The target was a transglutaminase-like domain-containing protein from the Patescibacteria group.

Target sequence: MLTIPIWARDFNNEIIKLRKRAKKYDIYEGEQPYLIKLRKSGQGNCVAVSKLFRKILRKYKISYQHIIIGEYDKTKERHQITIVRSNERSIWLQSNTLLMEFQSFSKLIAYAEEEMGWKDKGMAIEQMKWVKF

Starting minibinder sequence: MKITFKIKEKTKDNSVLYLYFDEKKIPYSIEVKEIGNKKTIYYKPLSKDEKYRELALEILEKLFKLN

This is the structural model for those sequences.
Amino acid sequence: MLTIPIWARDFNNEIIKLRKRAKKYDIYEGEQPYLIKLRKSGQGNCVAVSKLFRKILRKYKISYQHIIIGEYDKTKERHQITIVRSNERSIWLQSNTLLMEFQSFSKLIAYAEEEMGWKDKGMAIEQMKWVKF
Amino acid sequence: MKITFKIKEKTKDNSVLYLYFDEKKIPYSIEVKEIGNKKTIYYKPLSKDEKYRELALEILEKLFKLN
């Protein structure tokens, strides 16, 4: 049985807590800080969730990179995702509440291409930001 | 098994590559654009044949360094 990294487990646990709080506070939305949309939608505000993820990564001193992906010929439909490389055969994709492990960057990109429906259209992949600890 | 690429076009900031497997052109192209510290890789299928899709994405990974 493979061991899930502690920062990944911590993130998943925090998402579970946020979803429970979102359900609890649907009537009392004024009490929530920057995560109010996560509570209301059940999917979360992608900015707030990404801030939570980065806070956890900083807590454990885990280096990460942001990249922007999009359909080949569409400049306005680009998406920022976070990449964490744990080792030579473990790279993680975080986008909103999604956190998934892949054996390589090429497999991660193949998954994103398929999920977005870009297989017959192509992709643009931009290196945006790298944070090392 | 041998993978190579040929530069179709090269400008100051931009290179368009065609990909080959054992001297046979595979139906994918890659364009690399570098301006300053910003690197963008464009990846495009040239047909609906997906036989070499994983291979093309592995080449893309090598061209797109994660540092």

All structures and binding effects here are model predictions, and experiments might show something different.

## Positions 15 and 64

The first mutant swapped the binder's Ser15 to Ile and Phe64 to Gln, and predicted affinity was about the same. Position 15, in strand 2, made no steady target contact either way. In the helix, Gln64 lost the ring's contacts with target Ile67, Ile125 and Glu126 but added a backbone hydrogen bond to Gln127, perhaps compensating. Neither swap was kept.

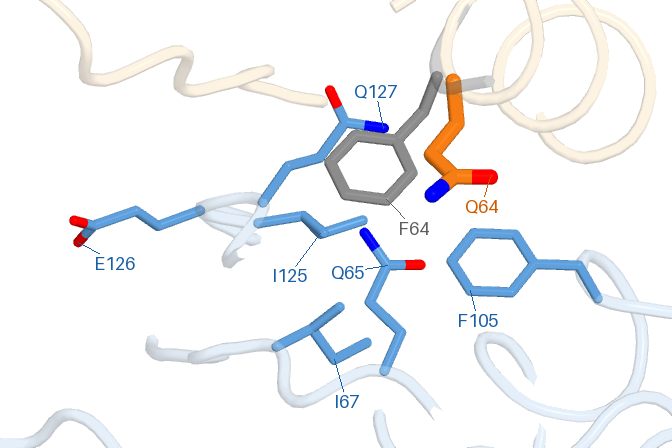
Phe64 to Gln, old side chain gray and new orange, with target residues including Ile67, Phe105 and Gln127 in blue. Here and below, any dashes link polar atoms that lie close in one sampled model; the text counts only contacts that most of the models share.

## Positions 37 and 64

Swapping Asn37 to Asp and Phe64 to Tyr was predicted to strengthen binding. Tyr64 kept a ring against target Phe105 and added hydrogen bonds to target Gln65 and, through the backbone, Gln127. Asp37, in a loop, just reached target Lys129. Either swap could have helped, and this became the best design so far.

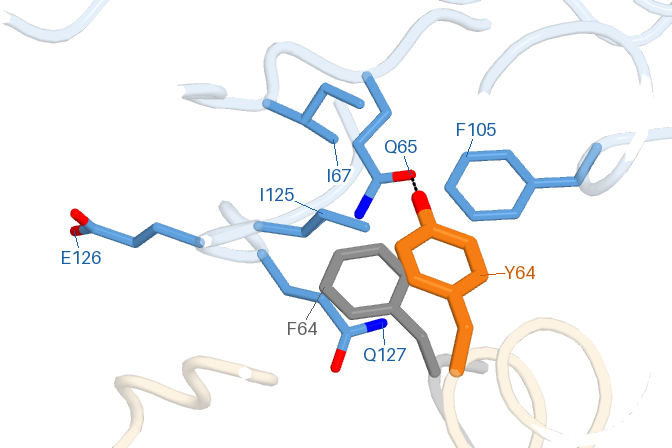
Phe64 to Tyr, with target Gln65, Phe105 and Gln127.

## Positions 26 and 58

Ile26 to Pro with Glu58 to Lys made a far poorer predicted binder. Helix position 58 only grazed target Ser106 before and after, and position 26 had no steady contact. Proline may have distorted strand 3, with effects farther away: binder Pro45 lost touch with target Asp120 and Lys121.

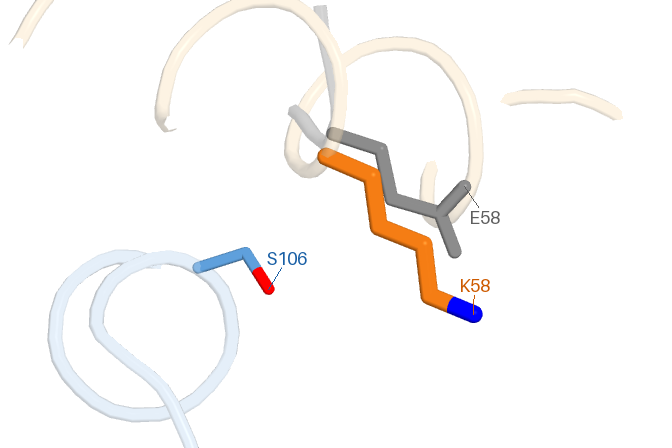
Glu58 to Lys, beside target Ser106.

## Positions 44 and 45

With Lys44 to Arg and Pro45 to Ile, both in strand 4, predicted affinity was much lower. Arginine rested on target Tyr72 as lysine had. Isoleucine lost proline's packing against target Asp120 and Lys121 and only brushed Lys119, suggesting that the compact ring suited this loop better.

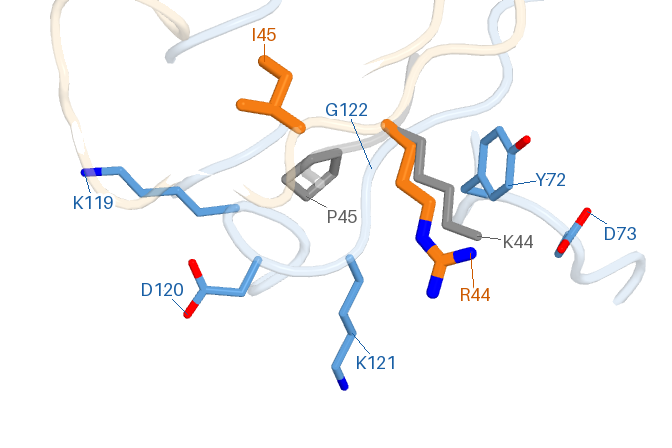
Lys44 to Arg and Pro45 to Ile, with target Tyr72, Lys119, Asp120 and Lys121.

## Positions 39 and 43

Lys39 to Leu and Tyr43 to Val were predicted to weaken binding greatly. Both strand 4 positions kept their backbone hydrogen bonds, to target Gln127 and Met123 respectively, so the contacts did not explain the drop.

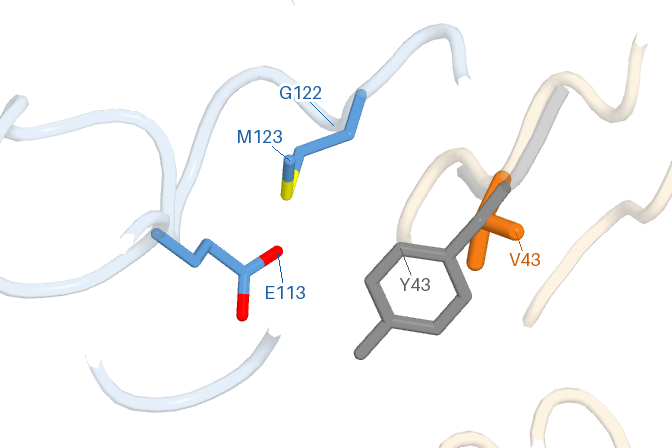
Tyr43 to Val, with target Glu113, Gly122 and Met123.

## Positions 57 and 61

The helix swaps Leu57 to Ile and Glu61 to Tyr lowered predicted affinity sharply. Leu57 had lain against target Ala110, while Glu61 had hydrogen-bonded to target Ser106 and its backbone. The mutant could not be placed reliably, but a bulky tyrosine would probably struggle to reproduce the carboxylate's bonds.

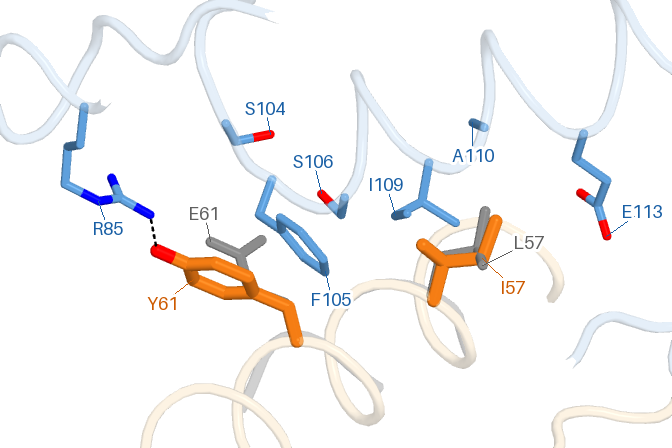
Leu57 to Ile and Glu61 to Tyr, with target Phe105, Ser106 and Ala110.

## Positions 45 and 61

Combining Pro45 to Ser with Glu61 to Asp gave a much poorer predicted binder, with an uncertain position on the target. Aspartate kept the charge but may have been too short to reach target Ser106. Serine also removed the ring that had met target Asp120 and Lys121.

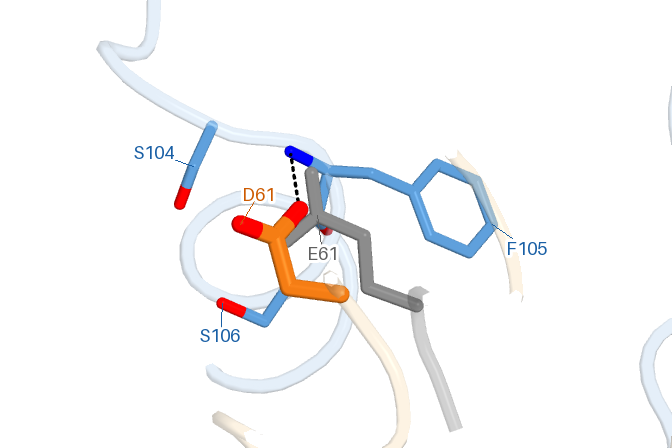
Glu61 to Asp, with target Ser104, Phe105 and Ser106.

## Positions 53 and 60

Predicted affinity fell steeply with Arg53 to Tyr and Leu60 to Glu, and no dependable complex emerged. From the helix, Arg53 had formed a salt bridge with target Glu113, and Leu60 had touched target Phe105 and Ile125. Losing the charge pair or putting an acid against those oily side chains could each have been costly.

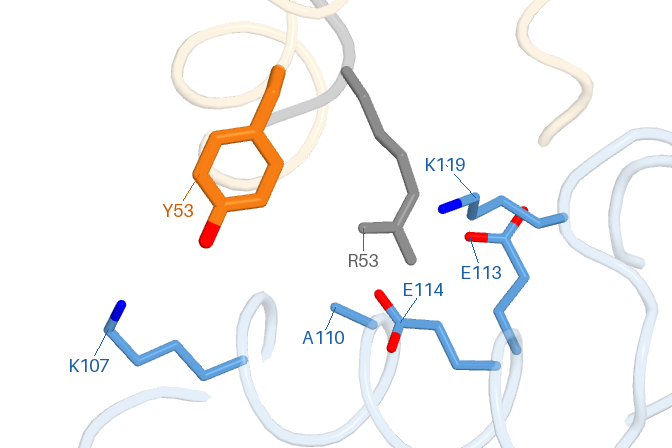
Arg53 to Tyr, overlaid on the earlier design's pose, with target Ala110, Glu113 and Lys119.

## Positions 39 and 42

Lys39 to Gln with Tyr42 to Pro was predicted to weaken binding severely, leaving the bound arrangement unclear. Tyr42 had contacted target Tyr72, Lys74 and Ala124. Proline lacks both the aromatic ring and a backbone NH, so it probably disrupted strand 4, whose backbone had paired with the target's.

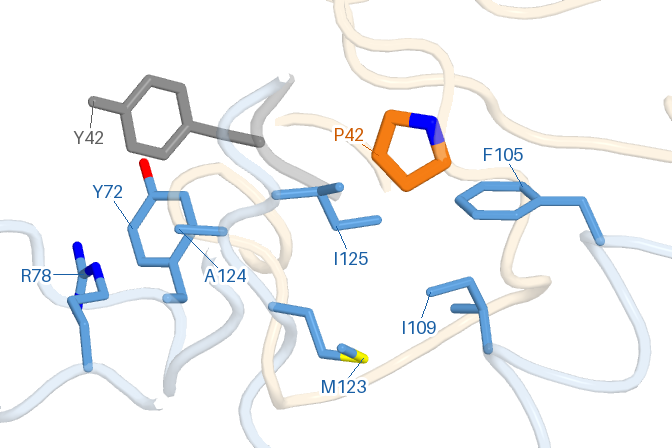
Tyr42 to Pro, overlaid on the earlier design's pose, with target Tyr72 and Ala124.

## Positions 43 and 67

The mutant carrying Tyr43 to Asp and Asn67 to Phe was a far poorer predicted binder and had no reliable placement. Phenylalanine's side chain could not replace the terminal asparagine's hydrogen bond to target Gln127. Aspartate, a poor strand former, may have unsettled the backbone pairing with target Met123.

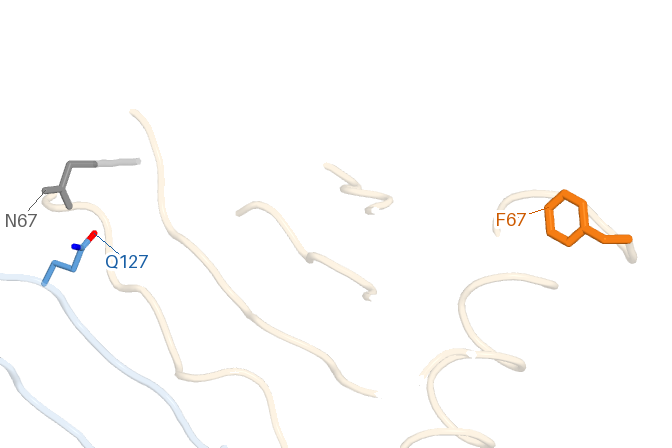
Asn67 to Phe, overlaid on the earlier design's pose, with target Gln127.

## Position 57

On its own, Leu57 to His lowered predicted affinity. Histidine still touched target Ala110, and even added contact with Ser106 and a hydrogen bond to Glu113. However, binder Arg53 lost its hydrogen bond to the target's Ala110 backbone. The polar ring may have fitted between the helices less comfortably than leucine.

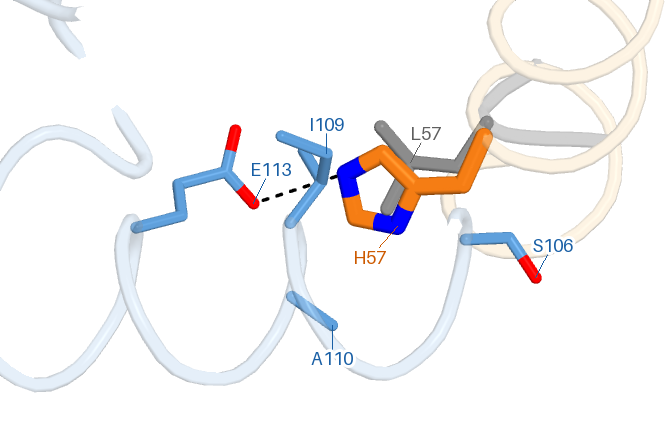
Leu57 to His, with target Ser106, Ala110 and Glu113.

## Position 65

Lys65 to Glu left predicted affinity essentially unchanged. It turned a like-charge encounter with target Arg85 into a salt bridge, but such a pair may be worth little on a terminal loop, where water can compete. The swap was not carried forward.

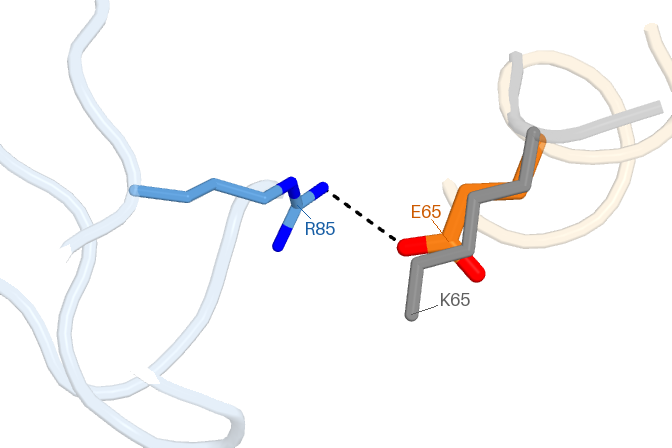
Lys65 to Glu, beside target Arg85.

## Position 60

Swapping Leu60 to Trp was predicted to weaken binding greatly. Leucine had fitted against target Phe105 and Ile125, whereas the mutant had no trustworthy pose. Tryptophan is also hydrophobic, so its bulk was the likelier problem.

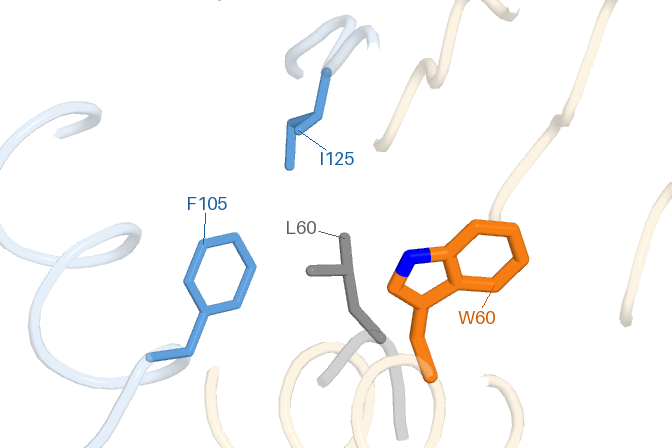
Leu60 to Trp, overlaid on the earlier design's pose, with target Phe105 and Ile125.

## Positions 43 and 58

Predicted affinity was far lower with Tyr43 to Val and Glu58 to Gln, and the new contacts were uncertain. Glu58 had only skimmed target Ser106, while Tyr43 had paired with target Met123. Every mutant replacing this tyrosine had fared badly, hinting that its side chain mattered, though it was never changed alone.

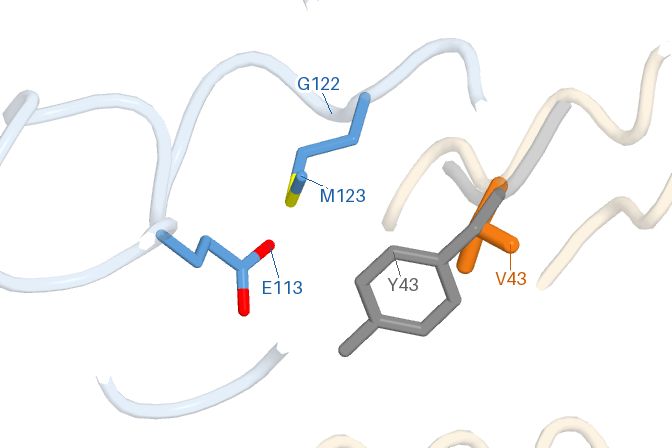
Tyr43 to Val, near target Glu113, Gly122 and Met123.

## Positions 38 and 40

Lys38 to Tyr and Thr40 to Tyr, in strand 4, produced a poorer predicted binder. Position 40 stayed against target Glu126, but position 38 traded its salt bridge with that residue for contact with target Met128. The lost charge pair was a plausible cause, though other contacts also disappeared, including binder Tyr42's with target Lys74.

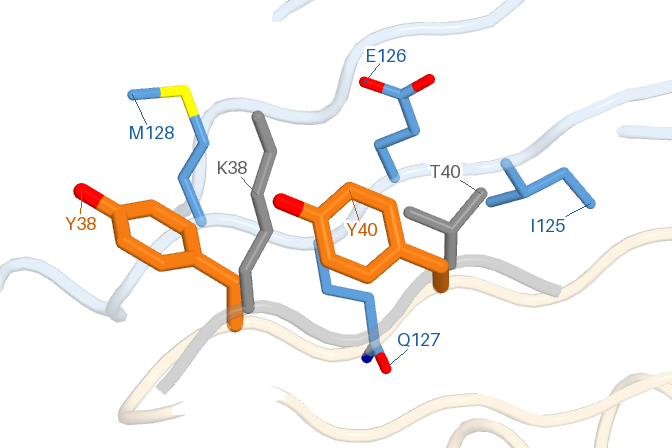
Lys38 to Tyr and Thr40 to Tyr, with target Glu126 and Met128.

## Positions 42 and 44

Together, Tyr42 to Phe and Lys44 to Ser were predicted to weaken binding sharply. Both original residues had leaned on target Tyr72. Removing a hydroxyl and shortening the lysine may have left that loop less well covered, but the mutant's placement was too uncertain to tell.

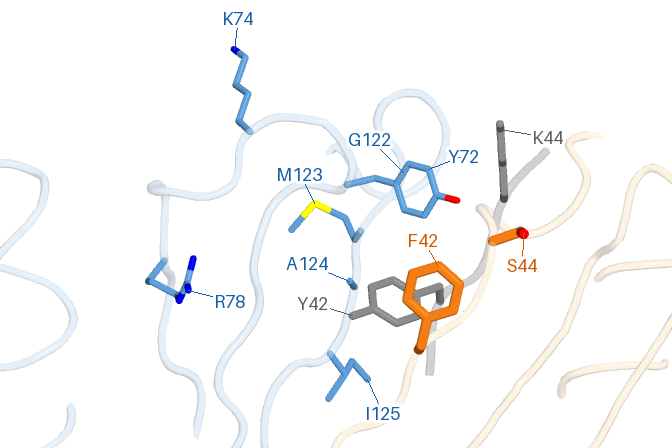
Tyr42 to Phe and Lys44 to Ser, with target Tyr72, Lys74 and Ala124.

## Position 48

With Lys48 to Leu, predicted affinity was much higher. The loop lysine had made no steady target contact, while leucine settled against target Lys119 and Asp120. A neutral, oily side chain could plausibly lie along a lysine's carbon chain without charge repulsion.

Elsewhere, binder Ser29 and Tyr43 gained hydrogen bonds to target Tyr72 and Glu113, respectively. Some contacts were lost, including binder Tyr64's bond to target Gln65 and binder Leu60's packing against target Ile125. This mutant became the best design so far.

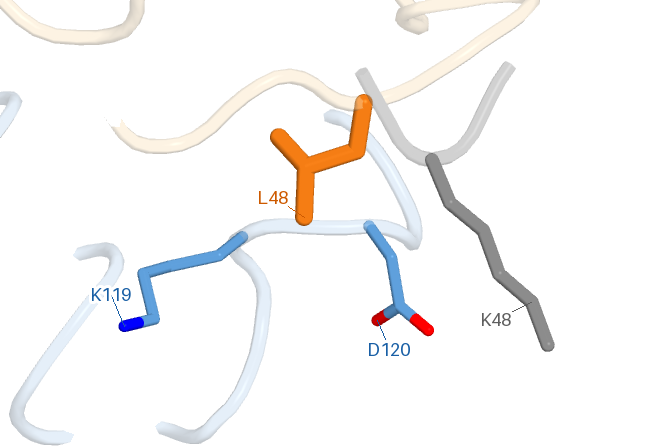
Lys48 to Leu, with target Lys119 and Asp120.

## Positions 35 and 37

Ile35 to Lys with Asp37 to Asn gave a far poorer predicted binder that could not be positioned with confidence. Asp37 had by now rested against target Lys129, so its charge may have helped. Yet the starting design had tolerated Asn37, and Ile35, despite having no steady target contact, may have supported the fold from strand 3.

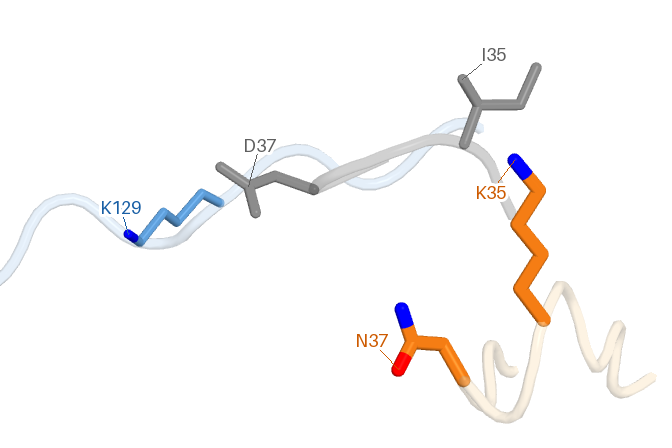
Ile35 to Lys and Asp37 to Asn, overlaid on the earlier design's pose, with target Lys129.

## Positions 39 and 61

Predicted affinity dropped greatly with Lys39 to Tyr and Glu61 to Gln, and the complex was poorly defined. Lys39 had bonded to target Gln127 through the backbone. Glutamine matched Glu61's length, but without the charge it may have accepted hydrogen bonds from target Ser106 less well. Either swap could have been responsible.

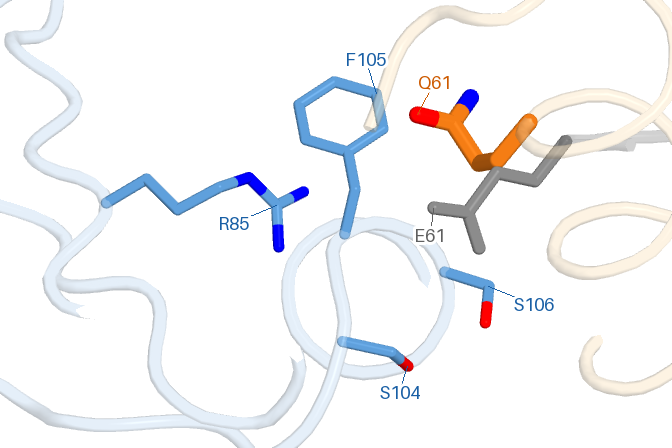
Glu61 to Gln, overlaid on the earlier design's pose, with target Arg85, Phe105 and Ser106.

## What this target wants

The best design overall carried Asn37 to Asp, Lys48 to Leu and Phe64 to Tyr, and was a far better predicted binder than the start.

Final sequence: MKITFKIKEKTKDNSVLYLYFDEKKIPYSIEVKEIGDKKTIYYKPLSLDEKYRELALEILEKLYKLN

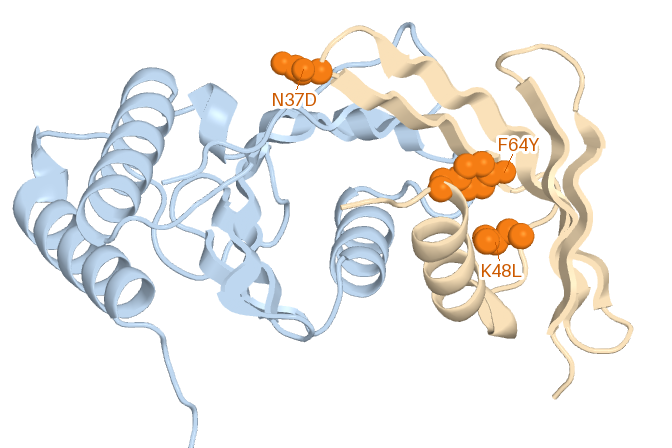
The final complex, target pale blue and binder pale orange, with side chains that differ from the start as orange spheres.

The predictions favored a binder strand whose positions 39, 41 and 43 paired backbone to backbone with target Gln127, Ile125 and Met123. Along it, they favored a positive Lys38 beside target Glu126, tyrosines at 42 and 43, a long Lys44 against target Tyr72, and a compact Pro45. The clearest single gain came from leucine at loop position 48, against target Lys119 and Asp120.

On the binder's helix, they favored a positive Arg53 near target Glu113, medium-sized hydrophobic leucines at 57 and 60, and glutamate at 61 for target Ser106. Asp37 and Tyr64 helped as a pair, although Tyr64 was no longer a steady contact in the final complex. Many of these preferences rested on paired swaps and remained tentative.

The predictions argued against new prolines in strands, histidine at 57, extra bulk or charge at 60, and replacing Tyr43 or Glu61. An added hydrogen bond or salt bridge did not by itself guarantee higher predicted affinity.